Reshaping a nanobody against a viral endonuclease

The target is the crossover junction endodeoxyribonuclease of Sulfolobus islandicus rod-shaped virus 1: MNIRQSGKYYEYKTLEILEKNGFKALRIPVSGTGKQALPDLIATKNNTIYPIEVKSTSKDVVTVRNFQIEKLFKFCEIFNFCECHPLVTVYYKKYKIVIVYELSQDVRTKEKIKFKYGINS

The starting binder is a nanobody: EVQLVESGGGLVQPGGSLTLSCAASGSTSNIFQMAWYRQAPGKKRELVAGIYNDGSANYMDSVKGRFTISRDNAKNSVYLQMNSLRAEDTAVYYCTAHKIRGSDGSGHQYWGQGTLVTVSS

Backbone model:
């Protein structure tokens, strides 16, 4: 297995950063291979559940396809007793930083979403 | 929007010290991380240090042990204490803020205008 193609390392790095920031989190092994697509991680904080898709990139941009987004929203449909907010996290390798993106409902209609690390005013 | 104002840059001799300050204003309630980046002439912008909401910090290898990032949550401010400065630390230093929320995957990193640090004998 090529270490650059393994998502496990970056899933654990992301989990570590989330826990340092007050989340309780766990990793779901083999999340994309079963009959139901599952998030890479589940985290909780303050009565909220966060299903998470973890990405890493050596570039300043990553593209996430609708299938990967929709599975998080569908995961949230199971939980009617608390807030549930899907996240995408991106580990930017050249900067060694995790950026957390909370998804809103309007992204569910898009075929793909680009997450960029760059300058804003 | 978040507005970031840096201060504290200047000219210093090798081995000297400077403290950079950054004040955040505007919609600051969901900032996940603040960080300092730098860009030397002709070089790519690079992360120097980052600090998460819980005060945990990360540093690029070349500044570990010399630079310390800290934050004052009451003032929405972040600081970079730079000790044992070297010529290679000469750069424009930028304060940044990353919000968790991002419905379209773009535009959630905010940048100040920068403060120049020159290390010269």
């Amino acid at each position: 297995m090529n270490i650059r193609q393994s998502g496990k390392y970056y899933e654990y790095k992301t989990l570590e950063i989330l826990e340092k920031n007050g989340f309780k989190a766990l990793r779901i092994p083999v999340s994309g291979t079963g009959k139901q697509a599952l998030p890479d991680l589940i985290a909780t904080k303050n009565n909220t559940i966060y299903p998470i898709e973890v990405k890493s990139t050596s570039k300043d941009v990553v593209t996430v396809r609708n299938f990967q987004i929709e599975k998080l929203f569908k995961f949230c449909e199971i939980f009617n007793f608390c807030e549930c907010h899907p996240l995408v996290t991106v580990y930017y390798k050249k900067y060694k930083i995790v950026i957390v993106y909370e998804l809103s409902q309007d992204v569910r209609t898009k075929e793909k979403i680009k997450f960029k690390y760059g300058i804003n005013s | 929007e978040v507005q970031l104002v840096e201060s504290g840059g200047g000219l210093v001799q090798p081995g000297g010290s400077l403290t950079l300050s950054c004040a955040a204003s505007g919609s600051t309630s969901n900032i996940f991380q603040m960080a300092w980046y730098r860009q030397a002439p002709g070089k790519k912008r690079e992360l120097v240090a980052g600090i998460y909401n819980d005060g945990s910090a990360n540093y690029m290898d070349s500044v570990k042990g010399r630079f310390t990032i800290s934050r004052d949550n009451a003032k929405n401010s972040v600081y970079l204490q730079m000790n044992s400065l070297r010529a290679e630390d000469t750069a424009v230093y930028y304060c940044t803020a990353h919000k968790i929320r991002g419905s379209d995957g773009s535009g959630h990193q905010y940048w100040g205008q920068g403060t120049l640090v020159t290390v010269s004998s």

The site lies mainly on the target's strands Lys96 to Glu102 and Ile113 to Lys116, their neighbouring loops, and a helix bearing Ile17, Lys20 and Asn21. Numbering is sequential along each chain, with no antibody scheme. All structures and outcomes here are computed, and none of these nanobodies has been made or measured. Each design adds swaps to the parent, the best binder so far.

The first design changes glycine 102 to serine and histidine 108 to asparagine, both in the binder's third binding loop, CDR3. Computed binding stays about level. Neither this design nor the start settles reliably on the target, so there are no dependable contacts to compare.

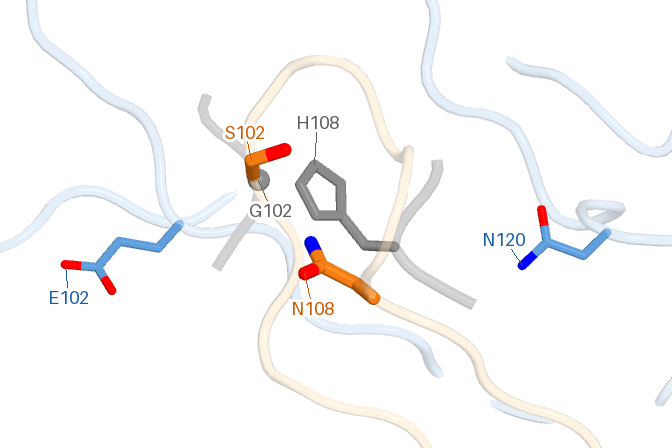
Glycine 102 to serine and histidine 108 to asparagine, with old side chains gray, new ones orange, and target Glu102 and Asn120 blue. Dashes in these pictures mark polar contacts in a single prediction; some don't hold up in repeat predictions, and the text doesn't count them.

Next come serine 56 to threonine in CDR2 and serine 103 to valine in CDR3. By the model, binding is about as likely as before. Both swaps add branched side chains, but the binder's placement remains uncertain.

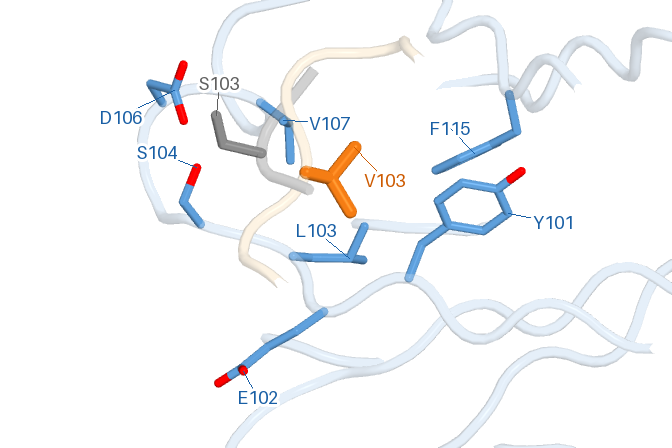
Serine 103 to valine, with target residues including Tyr101, Val107 and Phe115.

Histidine 98 to valine, glycine 102 to phenylalanine and glycine 105 to isoleucine follow, all in CDR3. Computed binding goes down. The loop becomes greasier and probably less flexible, though without a trustworthy complex the cause is unknown.

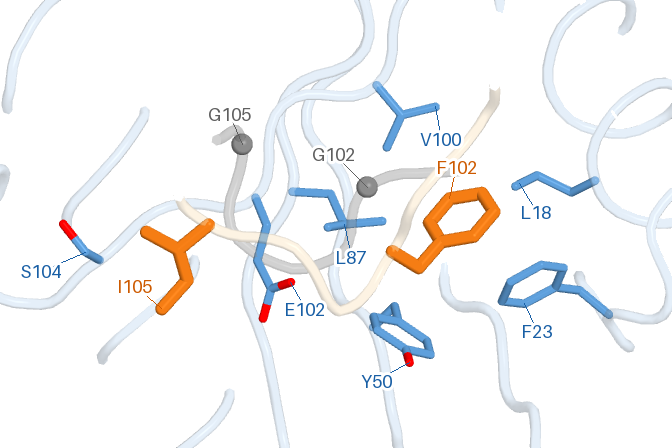
Glycine 102 to phenylalanine and glycine 105 to isoleucine, with the parent overlaid on the new pose beside target Phe23, Tyr50 and Val100.

Another design combines asparagine 53 to arginine in CDR2 with glycine 107 to asparagine and tyrosine 110 to serine in CDR3. The prediction hardly moves, and no clear binding position emerges.

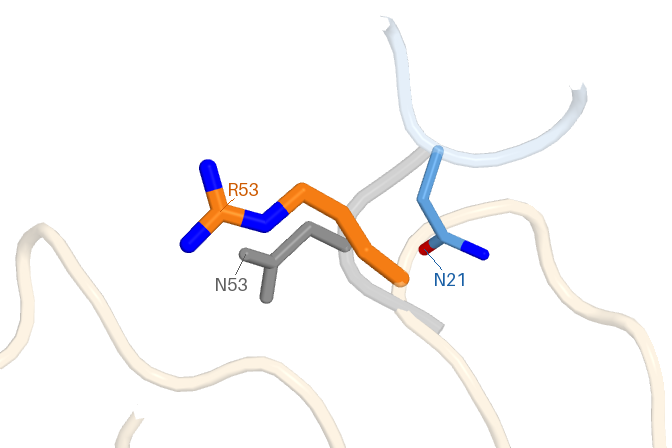
Asparagine 53 to arginine, with target Asn21.

With glycine 102 to proline and glycine 105 to aspartate, the nanobody is probably less likely to bind, by the model. Losing glycines restricts the shapes CDR3 can take, but the placement is too doubtful to support an explanation.

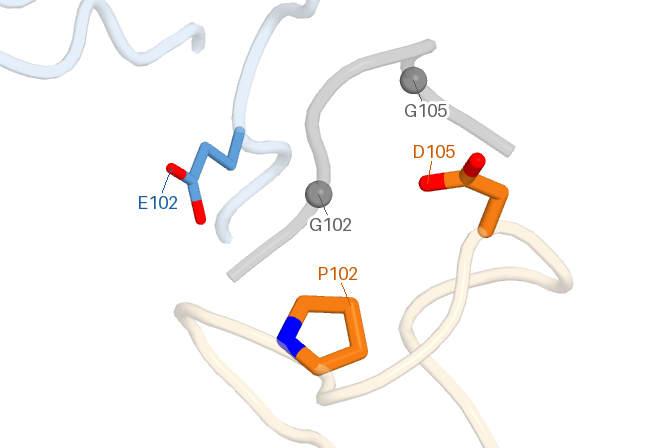
Glycine 102 to proline and glycine 105 to aspartate, with target Glu102 and the parent overlaid on the new pose.

Arginine 101 to lysine and serine 103 to threonine are conservative CDR3 swaps. Computed binding probably falls, again with no reliable contacts to say why. The start remains the parent.

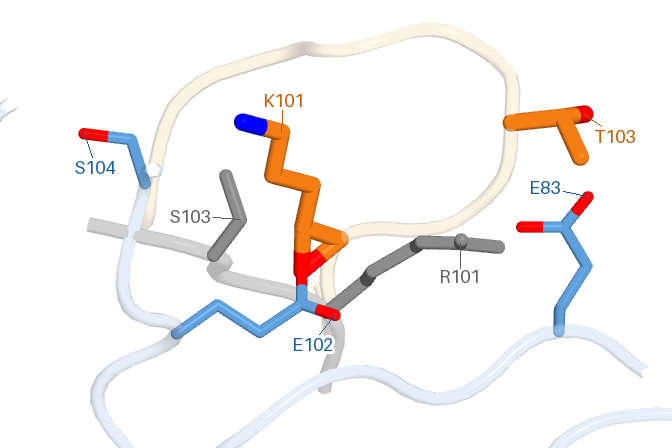
Arginine 101 to lysine and serine 103 to threonine, with the parent overlaid on the new pose beside target Glu83, Glu102 and Ser104.

The next design pairs aspartate 104 to glutamate with histidine 108 to asparagine. Computed binding goes up, and this becomes the parent. CDR3 now has a defined place: its Glu104 forms a salt bridge with target Lys110, and its Asn108 hydrogen-bonds to the backbone of target Val100. Glutamate's longer reach may help, since Asn108 brings no gain alongside binder Ser102, but neither swap is tested alone.

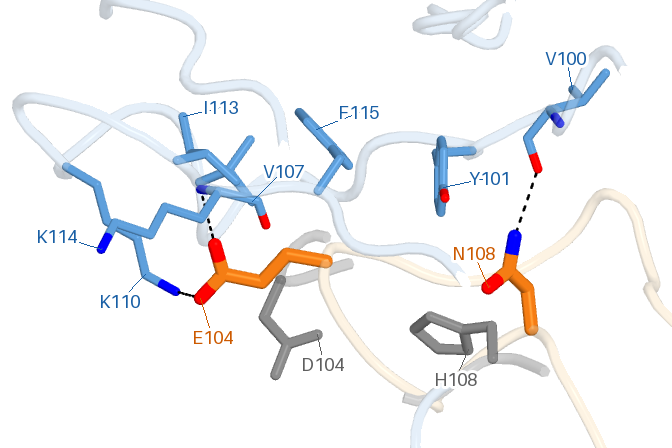
Aspartate 104 to glutamate and histidine 108 to asparagine, with target residues including Val100 and Lys110.

Glycine 102 to tyrosine and glutamine 109 to glutamate come next in CDR3. The model finds this design far more likely to bind, and both swaps carry forward. Where glycine only grazes the target, the tyrosine lies against target Tyr101, Val107, Ile113 and Phe115, while its backbone pairs with those of target Glu102 and Ser104. Binder position 109 goes from a faint touch to a hydrogen bond with the backbone of target Gly118. Binder Arg101 also gains a salt bridge to target Glu102. Covering a hydrophobic patch while satisfying backbone groups plausibly explains the gain.

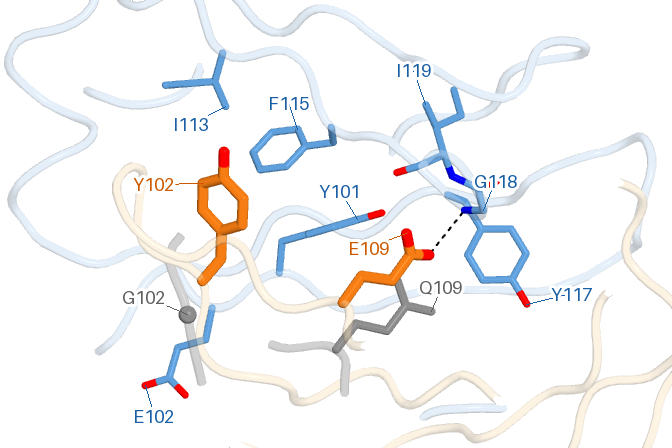
Glycine 102 to tyrosine and glutamine 109 to glutamate, with target residues including Tyr101, Phe115 and Gly118.

The following design takes glutamine 33 to phenylalanine in CDR1, tyrosine 102 to proline and glutamate 104 to aspartate. Computed binding rises, making it the parent. Binder Phe33 gives up glutamine's hydrogen bond to target Tyr117 but extends its packing from Ile99 and Tyr117 to Ile97, a surface that should suit a nonpolar ring. Pro102 loses tyrosine's hydrophobic contacts and rests on target Glu102 and Ser104, whose backbones pair with binder Ser103. Asp104 forms a salt bridge with target Lys110, where the parent's glutamate now only packs, although it sits near the like-charged target Asp106. No single swap can take the credit.

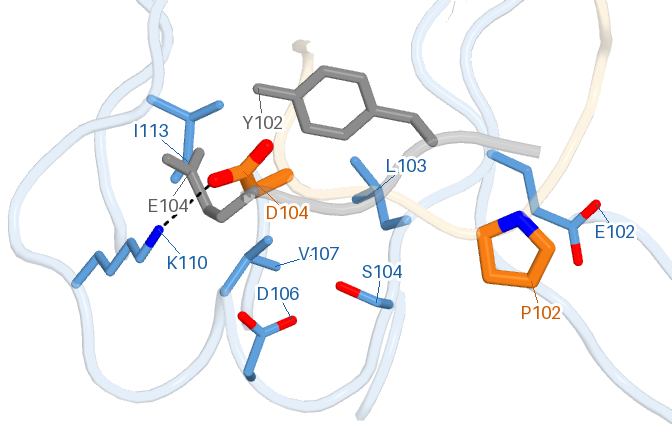
Tyrosine 102 to proline and glutamate 104 to aspartate, with target residues including Glu102, Asp106 and Lys110.

Serine 103 to valine and asparagine 108 to tyrosine leave computed binding about the same, so the parent stays. Valine keeps serine's backbone bonds. The tyrosine reaches target Ile119, Asn120 and Ser121, whereas the parent's asparagine no longer has a lasting contact. Binder Phe33 and Tyr37 lose their packing on target Tyr117 and Gly118, however, which may cancel the benefit.

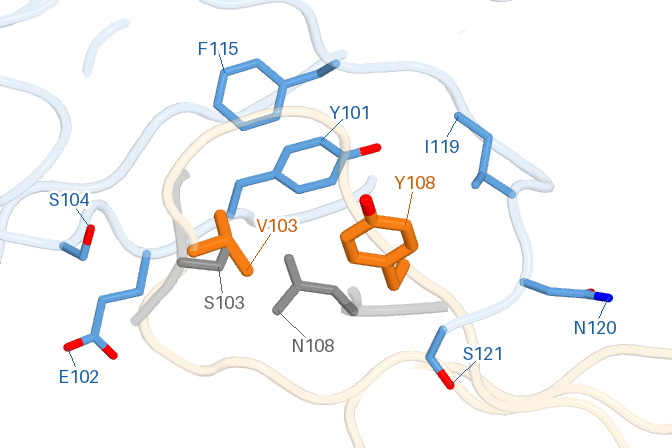
Serine 103 to valine and asparagine 108 to tyrosine, with target residues including Glu102, Ile119 and Asn120.

Phenylalanine 32 to histidine in CDR1 comes with serine 103 to tyrosine. This design is probably less likely to bind, by the model, and is set aside. Binder position 32 shifts from target Asn21 and Val100 to Ile99 and Val100, and Tyr103 adds packing on target Tyr101, Ile113 and Phe115. Losses elsewhere may outweigh this: binder Asp104 drops its salt bridge, and binder His98 its hydrogen bond to the backbone of target Val100.

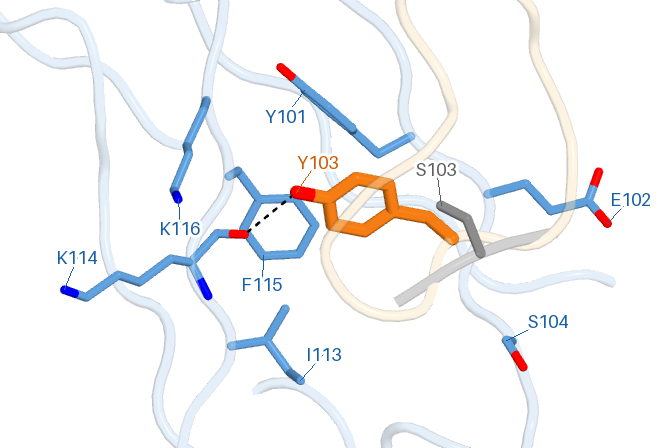
Serine 103 to tyrosine, with target residues including Tyr101, Ile113 and Phe115.

With serine 56 to threonine and glutamate 109 to glutamine, computed binding goes up, giving a new parent. Thr56 brushes target Ile17 and Lys20, where serine has no stable contact. Gln109 keeps glutamate's contacts with target Tyr117 and Gly118, which need no charge. Binder Phe32 and Asp54 gain packing on target Ile17 and Asn21 respectively, so a closer fit to the helix may be responsible.

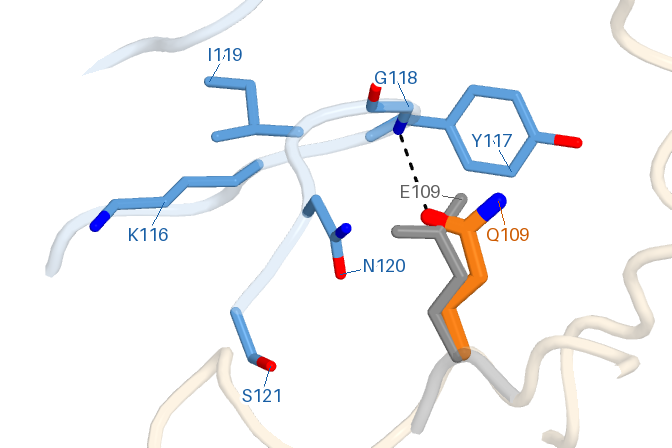
Glutamate 109 to glutamine, with target residues including Tyr117 and Gly118.

Aspartate 54 to glycine in CDR2 joins serine 103 to valine and glycine 105 to threonine. Modelled binding drops, and the parent is kept. Gly54 loses aspartate's packing on target Lys20 and Asn21, and binder Asn53 loses its backbone bond to Asn21. Val103 gains packing on target Tyr101 and Phe115 but no longer bonds to target Ser104, while Thr105 loses glycine's light contacts. Either loop could account for the decline.

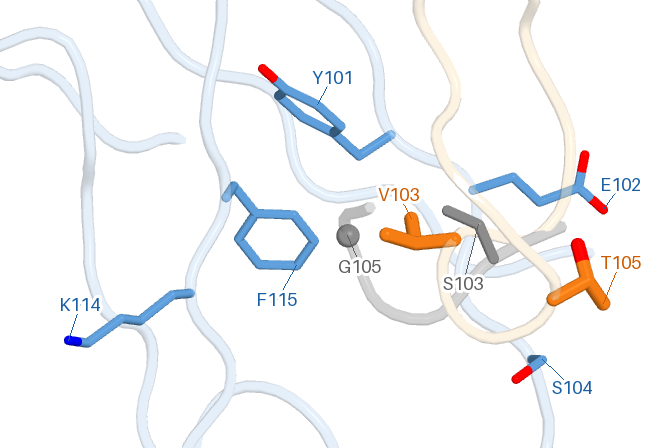
Serine 103 to valine and glycine 105 to threonine, with target residues including Tyr101, Ser104 and Phe115.

Serine 103 to valine with glutamine 109 to aspartate makes binding less likely, by the model. Both positions keep their contacts, which leaves the result largely unexplained, although binder Phe32 does lose its hold on target Ile17.

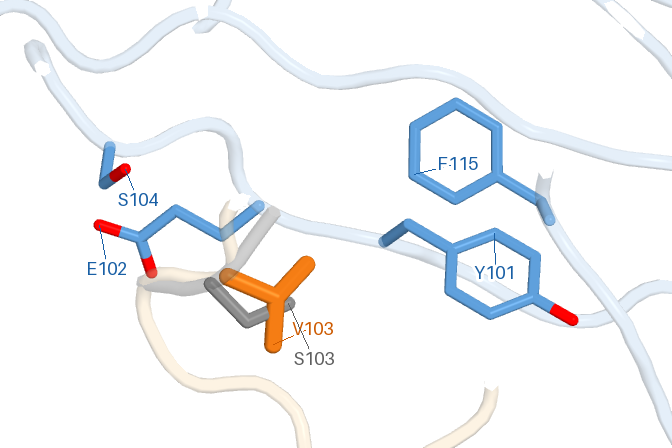
Serine 103 to valine, with target Tyr101, Glu102, Ser104 and Phe115.

The best design overall is the parent that introduces Thr56 and restores Gln109: EVQLVESGGGLVQPGGSLTLSCAASGSTSNIFFMAWYRQAPGKKRELVAGIYNDGTANYMDSVKGRFTISRDNAKNSVYLQMNSLRAEDTAVYYCTAHKIRPSDGSGNQYWGQGTLVTVSS

It differs from the start by Phe33, Thr56, Pro102 and Asn108. Its interface is confidently modelled, and it is predicted to be far more likely to bind.

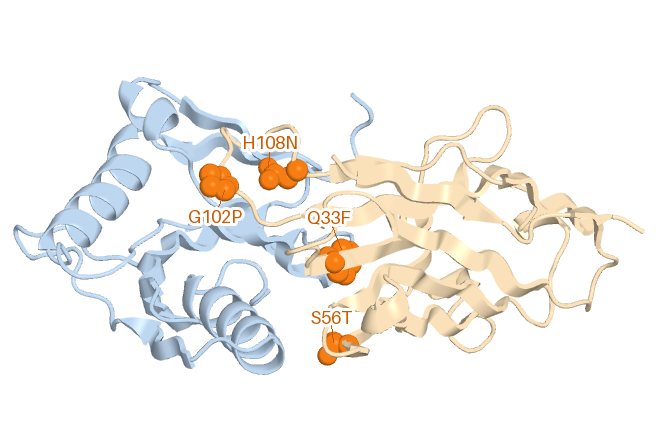
The whole final complex, with the target pale blue, the binder pale orange, and side chains that differ from the start as orange spheres.

For this target, the predictions favor rings and nonpolar side chains along the strand from Ile97 to Tyr101, supplied by binder Phe32, Phe33, His98 and Ile100. Binder Tyr52, Asn53 and Asp54 hold the helix through packing and backbone hydrogen bonds, with Thr56 at the edge. At target Tyr117 and Gly118, framework Tyr37 and Trp111 provide packing, while binder position 109 does well with glutamine or glutamate.

In CDR3, the favored arrangement is a compact Pro102, a Ser103 that pairs its backbone with the target's, and an acid at 104 facing target Lys110. Context matters, since Pro102 and Thr56 also appear in early designs that bring no gain. The predictions give no reason to enlarge position 103, and they caution against replacing Gly105, stripping the side chain from Asp54 or shortening 109 to aspartate, though each is tried only alongside other swaps. Above all, they favor adding contacts while keeping the surrounding interface well seated.